# Nanobody design against a MarR family regulator

The target is a MarR family winged helix-turn-helix transcriptional regulator from Eubacteriales.

Target sequence: MYNLTHTQFVILAVIEELTEQKICVTQKKISDFSMIDVMTISSTVRLLEKKELICRLPSKTDTRANSLSNTKVGKETLSKAVKTVDKIDAEFFFENKQKNTDFQKDLLRLIRKNKEI

Starting nanobody, numbered sequentially: QVKLEESGGGLVQAGGSLRLSCAASERASSIYYMAWFRQAPGAEREFVAVISGLGGYTYYADSVKGRFTISRDNAKVTVYLQMNNLKREDTAVYFCAVDLDGGGDIYQGRDAYWGQGTQVTVSS

All structures and binding outcomes here are computed predictions, not measurements.

## Round 1

Is the p.Ser30Asp, p.Gly56Glu, p.Gln108Arg variant a weaker or stronger partner for the target than the starting design?

Result: Stronger, the prediction suggests, and it becomes the template. In CDR1, Asp30 turns a glancing contact with target Lys50 into a backbone hydrogen bond. In CDR2, Glu56 keeps glycine's backbone bond to target Glu52 and adds packing. In CDR3, Gln108 only grazes target Thr63, whereas the longer Arg108 bonds to that residue's backbone and to Asn66, and lies against Arg64. Binder Tyr59 also gains contact with target Leu57. No single replacement can be credited.

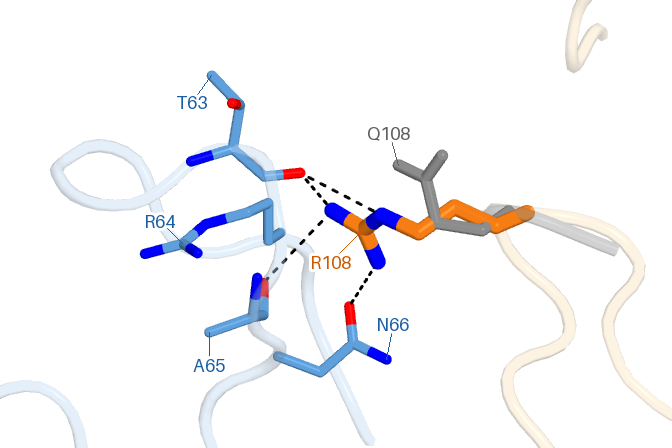
Close-up of p.Gln108Arg with target Thr63, Arg64, Ala65 and Asn66, showing the old side chain in gray, the new in orange and the target in blue. In every panel, a dashed line is a polar contact in that particular model; some don't hold up in repeat predictions, and the text doesn't count them.

## Round 2

Does the p.Tyr33Gln, p.Tyr57Ser, p.Arg108Asp variant bind less or more avidly than the template?

Result: Far less avidly, by prediction. In the template, CDR1's Tyr33 hydrogen-bonds to target Glu49 and the Arg56 backbone, while CDR2's Tyr57 rests on target Cys55 and Leu57. Both rings go, and the charge at binder position 108 reverses. No reliable complex emerges, so the causes cannot be separated. The template stays.

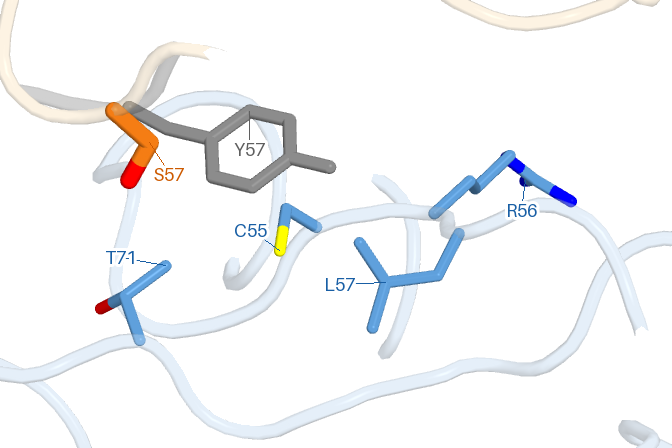
The p.Tyr57Ser replacement, overlaid on the template's pose, near target Cys55, Arg56, Leu57 and Thr71.

## Round 3

Does p.Tyr59Pro make the nanobody a weaker binder?

Result: Yes, far weaker in the prediction, and it is dropped. Tyr59 of CDR2 lies against Leu57 and Pro58 on a target strand. Proline removes the aromatic surface and restricts the backbone, either of which could explain why the variant cannot be placed with confidence.

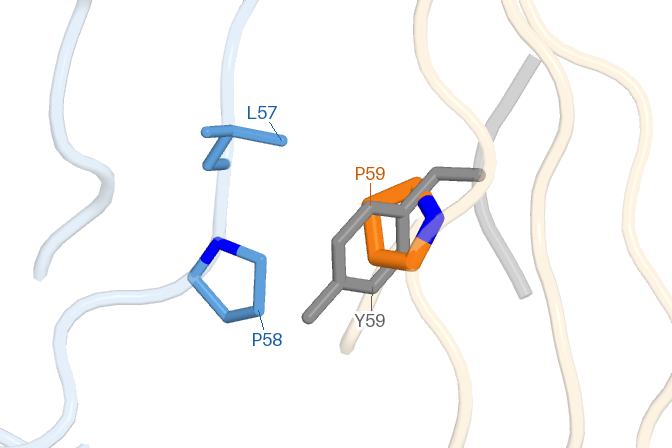
The p.Tyr59Pro replacement beside target Leu57 and Pro58.

## Round 4

Is the p.Leu54Asn, p.Glu56Asp, p.Arg108Leu variant worse at binding than the template?

Result: Yes, it is predicted to be far worse and is set aside. Binder Leu54 and Glu56 both pack against target Glu52, and their replacements may cover it less well. Leucine also cannot make Arg108's side-chain hydrogen bonds. With the binding position uncertain, each remains a suspect.

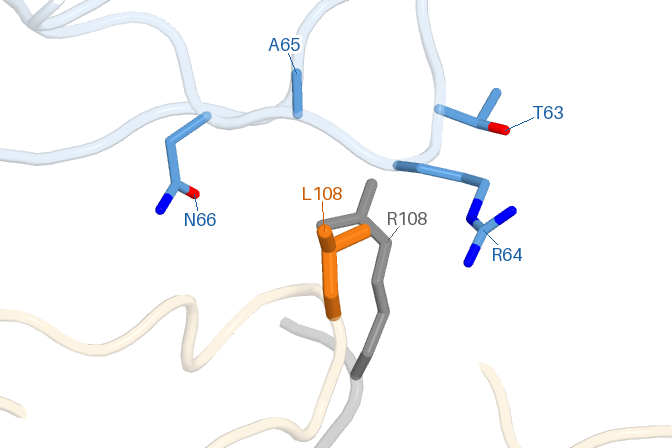
The p.Arg108Leu replacement with target Thr63, Arg64, Ala65 and Asn66.

## Round 5

Is the p.Tyr57Asp, p.Asp101Pro, p.Tyr107Phe variant a weaker or stronger partner?

Result: Much weaker, the model suggests, leaving the template unchanged. CDR3's Tyr107 covers target Arg56, Leu57 and Pro58 and bonds to the Arg56 backbone, presumably through the hydroxyl that phenylalanine lacks. Proline could disturb binder residue 101's backbone bond to target Arg46, and Asp57 brings charge near target Leu57. No dependable structure distinguishes these possibilities.

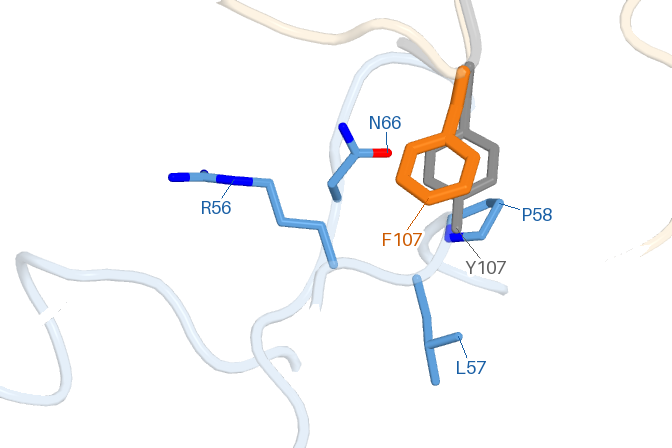
The p.Tyr107Phe replacement, overlaid on the template's pose, with target Arg56, Leu57, Pro58 and Asn66.

## Round 6

Does the p.Ile31Glu, p.Ser52Arg, p.Tyr107Gln variant bind less or more avidly?

Result: The expectation is far less avidly, so it is discarded. Binder Ile31 only brushes target Lys50, but Ser52 hydrogen-bonds to target Glu52 at close quarters. Arginine complements that charge yet may be too bulky, and Gln107 gives up the ring lying on the target strand. These are inferences, as the complex is unresolved.

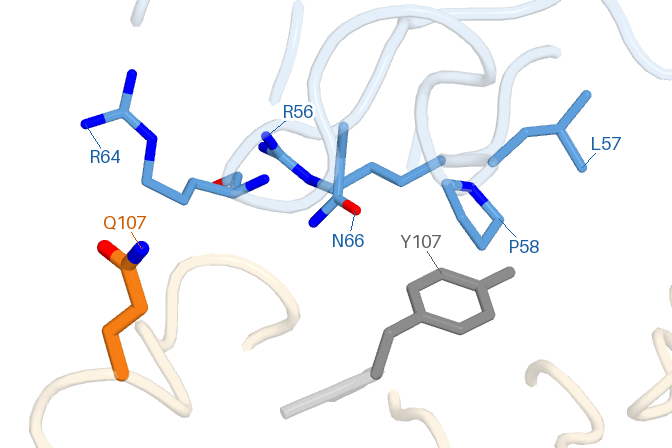
The p.Tyr107Gln replacement, overlaid on the template's pose, with target Arg56, Leu57, Pro58, Arg64 and Asn66.

## Round 7

Do p.Gly53Arg, p.Gly102Tyr and p.Tyr107Phe together make a weaker binder?

Result: Yes, much weaker as modelled, and the template stands. Binder Gly53 bonds through its backbone to target Glu52, and Gly102 skims target Arg46. Large side chains could crowd these spots or reshape the loops. Tyr107 again loses its hydroxyl, but without a credible pose the responsibility stays unclear.

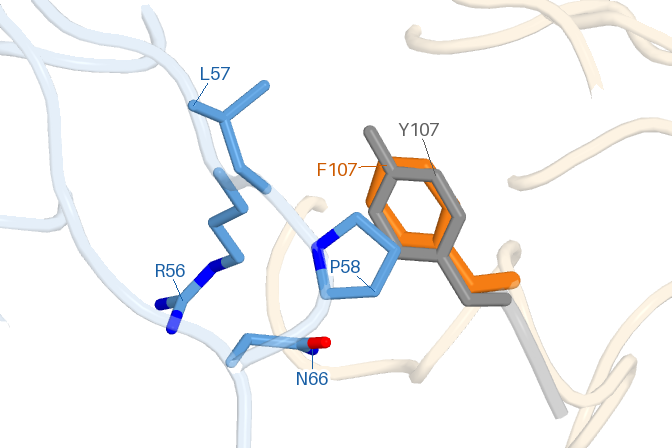
The p.Tyr107Phe replacement beside target Arg56, Leu57, Pro58 and Asn66.

## Round 8

Is the p.Asp101Arg variant worse at binding than the template?

Result: No, they are predicted to be comparable, and Asp101 is retained. Both residues hydrogen-bond through their backbone to Arg46 on a target helix. Because this contact does not use the side chain, even a charge reversal seems tolerable.

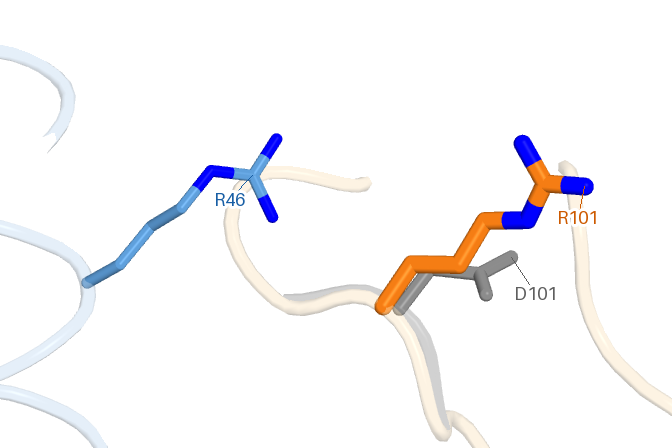
The p.Asp101Arg replacement next to target Arg46.

## Round 9

Is the p.Tyr59Ile, p.Asp101Trp, p.Arg108Leu variant a weaker or stronger partner?

Result: Far weaker, according to the prediction, so the template remains. Isoleucine is hydrophobic but lacks the flat face that Tyr59 offers target Leu57 and Pro58. Leu108 forfeits arginine's hydrogen-bonding group, and Trp101 adds bulk near target Arg46. The variant finds no convincing placement, and none of these effects is isolated.

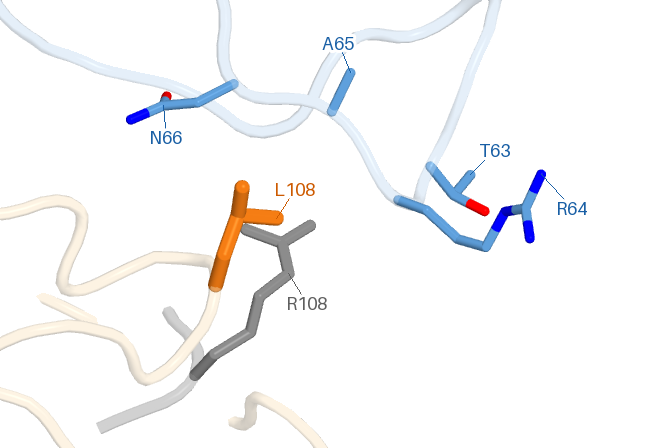
The p.Arg108Leu replacement alongside target Thr63, Arg64, Ala65 and Asn66.

## Round 10

Does the p.Tyr32Arg variant bind less or more avidly than the template?

Result: Less avidly, as computed, and it is not kept. Tyr32 of CDR1 rests on target Glu49 and Lys50, while arginine retains only the Lys50 contact. Binder Ser29 and Asp30 lose their backbone bonds to Lys50, and Ser52 loses its bond to target Glu52. A ring probably seats the loop on this helix better than a flexible, positive side chain does.

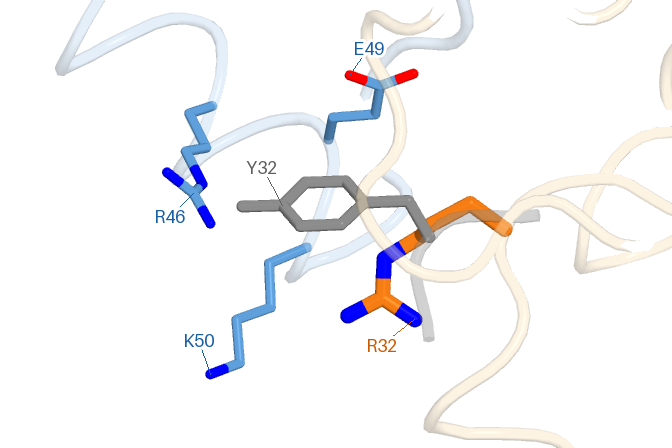
The p.Tyr32Arg replacement with target Arg46, Glu49 and Lys50.

## Round 11

Does p.Tyr57Thr make the nanobody a weaker binder?

Result: Not weaker; far stronger, in fact, by prediction, and this becomes the template. Thr57 still packs against target Cys55 but gives up tyrosine's contact with Leu57 and its bond to the Arg56 backbone. Binder Ser52 also stops packing against target Glu52. These losses do not explain the gain. Perhaps compact, branched threonine suits the local backbone better.

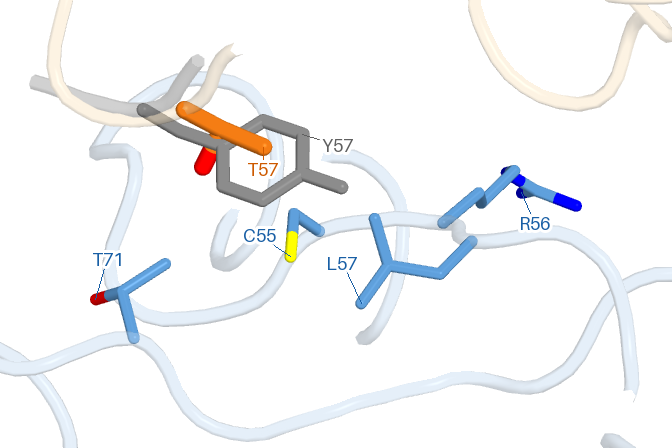
The p.Tyr57Thr replacement with target Cys55, Arg56, Leu57 and Thr71.

## Round 12

Is the p.Ser29Gly variant worse at binding than the template?

Result: No, their predicted binding is similar, and Ser29 stays. Glycine loses this CDR1 position's backbone bond to target Lys50. Neighbouring Asp30 trades its own backbone bond for packing and a salt bridge with that lysine, which may compensate.

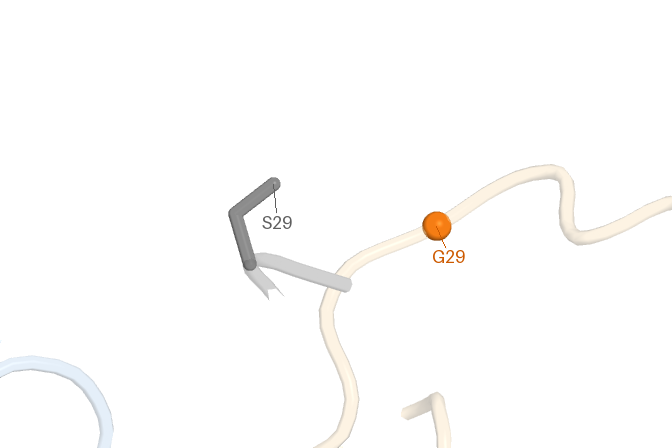
The p.Ser29Gly replacement, with the old binder overlaid on the new pose and no target residue close enough to draw.

## Round 13

Is the p.Asp30Gln, p.Leu54His, p.Asp105Leu variant a weaker or stronger partner?

Result: Much weaker, the calculation suggests, and it is abandoned. Gln30 removes a negative charge near target Lys50, and His54 alters the surface against target Glu52. In CDR3, leucine cannot reproduce Asp105's hydrogen bond to target Asn66. The modelled complex is too uncertain to show which matters most.

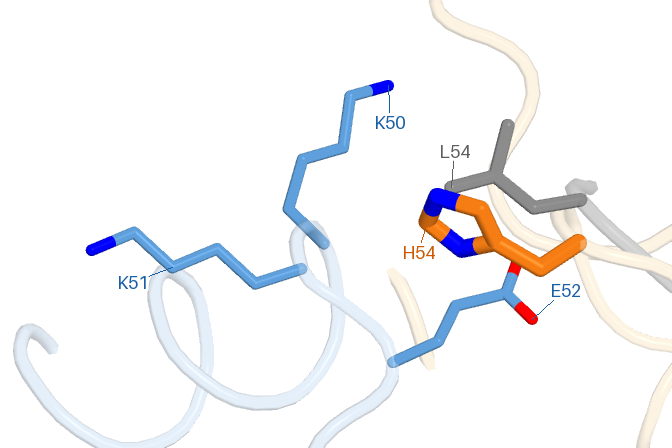
The p.Leu54His replacement, overlaid on the template's pose, near target Lys50, Lys51 and Glu52.

## Round 14

Does the p.Tyr33Phe, p.Glu56Asp, p.Asp105Leu variant bind less or more avidly?

Result: Far less avidly in the model, so the template holds. Phe33 keeps the ring but lacks the hydroxyl that presumably bonds to target Glu49 and the Arg56 backbone. Leu105 removes a polar partner for target Asn66, and Asp56 has less reach along target Glu52. Lost hydrogen bonds are a plausible cause, though no trustworthy pose confirms it.

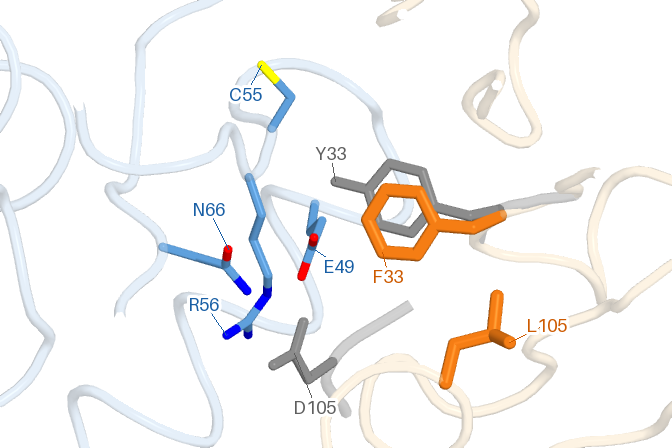
The p.Tyr33Phe and p.Asp105Leu replacements, overlaid on the template's pose, with target Glu49, Cys55, Arg56 and Asn66.

## Round 15

Do p.Glu56Gly, p.Thr57Ser and p.Tyr107Leu together make a weaker binder?

Result: Yes, predicted binding is far weaker, and none is adopted. Gly56 has no side chain to pack against target Glu52, although the starting design accommodates it. Ser57 lacks threonine's methyl near target Cys55. Leu107 removes the ring and hydroxyl that engage target Arg56, Leu57, Pro58 and Asn66. With the pose in doubt, the cause remains open.

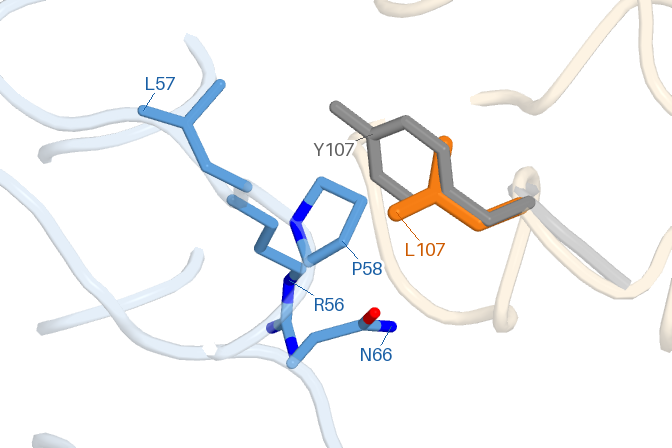
The p.Tyr107Leu replacement, overlaid on the template's pose, with target Arg56, Leu57, Pro58 and Asn66.

## Round 16

Is the p.Tyr32Phe, p.Gly103Gln, p.Ala112Val variant worse at binding than the template?

Result: No, it is predicted to be better and becomes the template. Phe32 keeps the packing against target Glu49 and Lys50, and exchanges tyrosine's bond to the Arg46 backbone for packing on that residue. In CDR3, Gln103, like glycine, only grazes target Arg46 and Arg56, and position 112 still makes no lasting contact. Binder Arg108 gains a bond to the target's Ala65 backbone. Phe32 is a plausible contributor, but indirect effects of the others cannot be excluded.

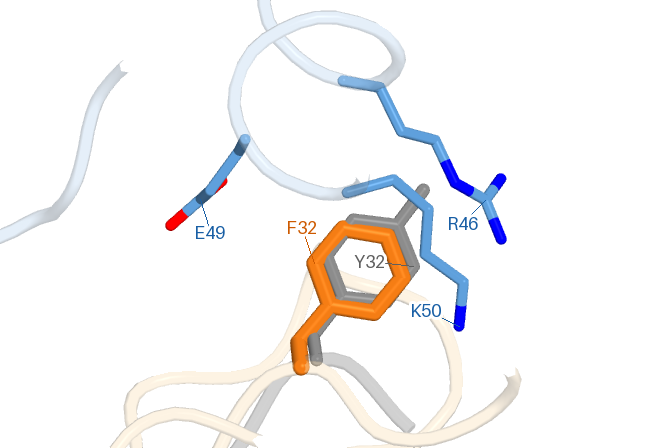
The p.Tyr32Phe replacement with target Arg46, Glu49 and Lys50.

## Round 17

Is the p.Phe32Leu, p.Gly102Val, p.Arg108Glu variant a weaker or stronger partner?

Result: Far weaker, the prediction indicates, and the template is kept. Leu32 removes the ring from the target helix, and valine may distort Gly102's backbone bond to target Arg56. Glutamate cannot donate hydrogen bonds as Arg108 does around target Thr63, Ala65 and Asn66. No well-defined complex forms in the model, so any could be responsible.

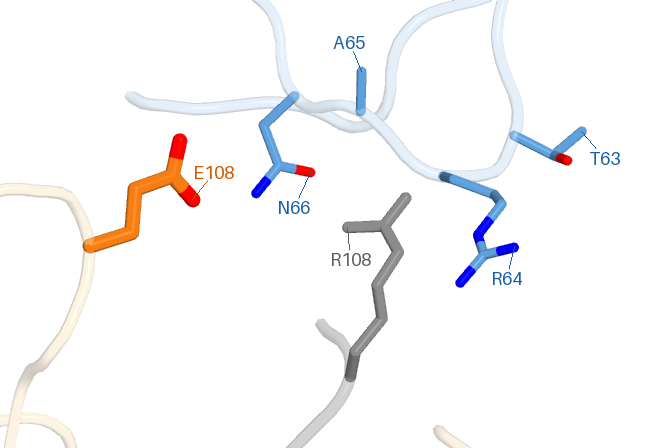
The p.Arg108Glu replacement, overlaid on the template's pose, with target Thr63, Arg64, Ala65 and Asn66.

## Round 18

Does the p.Tyr33Trp variant bind less or more avidly than the template?

Result: Far less avidly, by prediction, and Tyr33 stays. Tryptophan packs against target Cys55 but loses tyrosine's packing on Glu49 and its hydrogen bonds to Glu49 and the Arg56 backbone. Binder Asp30 also loses its backbone bond to target Lys50. The site seems to need a precisely placed hydroxyl, which a larger ring cannot replace.

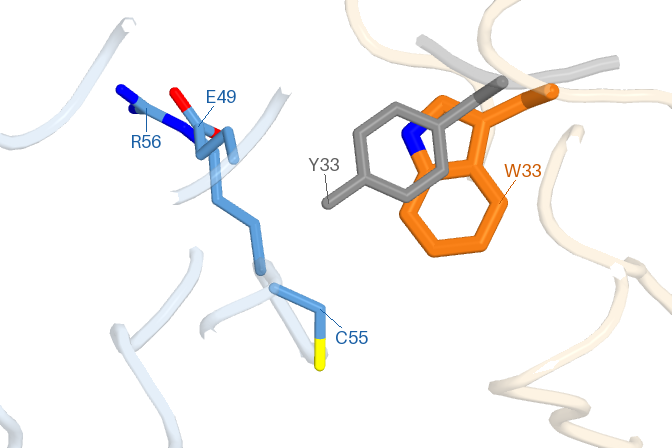
The p.Tyr33Trp replacement with target Glu49, Cys55 and Arg56.

## What this target wants from a binder

The best design comes from round 16 and is predicted to bind far better than the start, with a confidently modelled interface. It carries p.Ser30Asp, p.Tyr32Phe, p.Gly56Glu, p.Tyr57Thr, p.Gly103Gln, p.Gln108Arg and p.Ala112Val.

Final sequence: QVKLEESGGGLVQAGGSLRLSCAASERASDIFYMAWFRQAPGAEREFVAVISGLGETTYYADSVKGRFTISRDNAKVTVYLQMNNLKREDTAVYFCAVDLDGQGDIYRGRDVYWGQGTQVTVSS

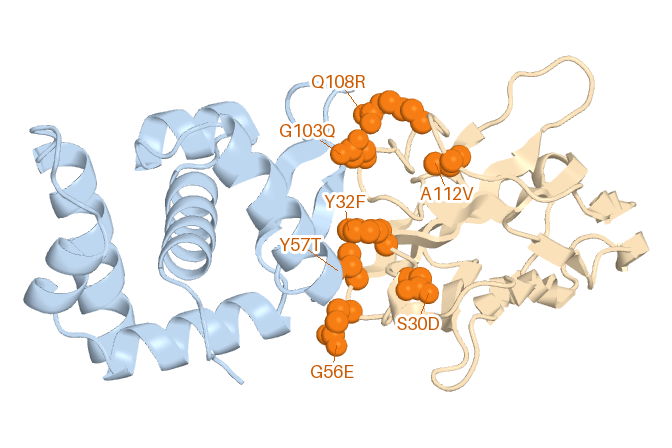
The final complex, with the target in pale blue, the binder in pale orange and side chains that differ from the start as orange spheres.

In CDR1, the predictions favor an aromatic ring at position 32, against target Arg46, Glu49 and Lys50, and tyrosine at 33, linking target Glu49 to the Arg56 backbone. In CDR2, they favor threonine at 57 beside target Cys55 and tyrosine at 59 over target Leu57 and Pro58. Binder Ser52, Gly53, Leu54 and Glu56 hold target Glu52, largely through backbone bonds.

In CDR3, they favor keeping Gly102 and Gly104, whose backbones bond to target Arg56, and Tyr107 along the target strand. Asp105 and Arg108 supply polar partners for target Asn66, with Arg108 also reaching the Thr63 to Ala65 loop. The evidence here is less direct, since none of these positions is changed alone.

Binder positions 29 and 101 tolerate glycine and arginine, respectively. The predictions argue most clearly against arginine at 32, tryptophan at 33 and proline at 59. More tentatively, they discourage enlarging the interface glycines at 53 and 102 or stripping hydrogen-bonding groups from 33, 105, 107 and 108.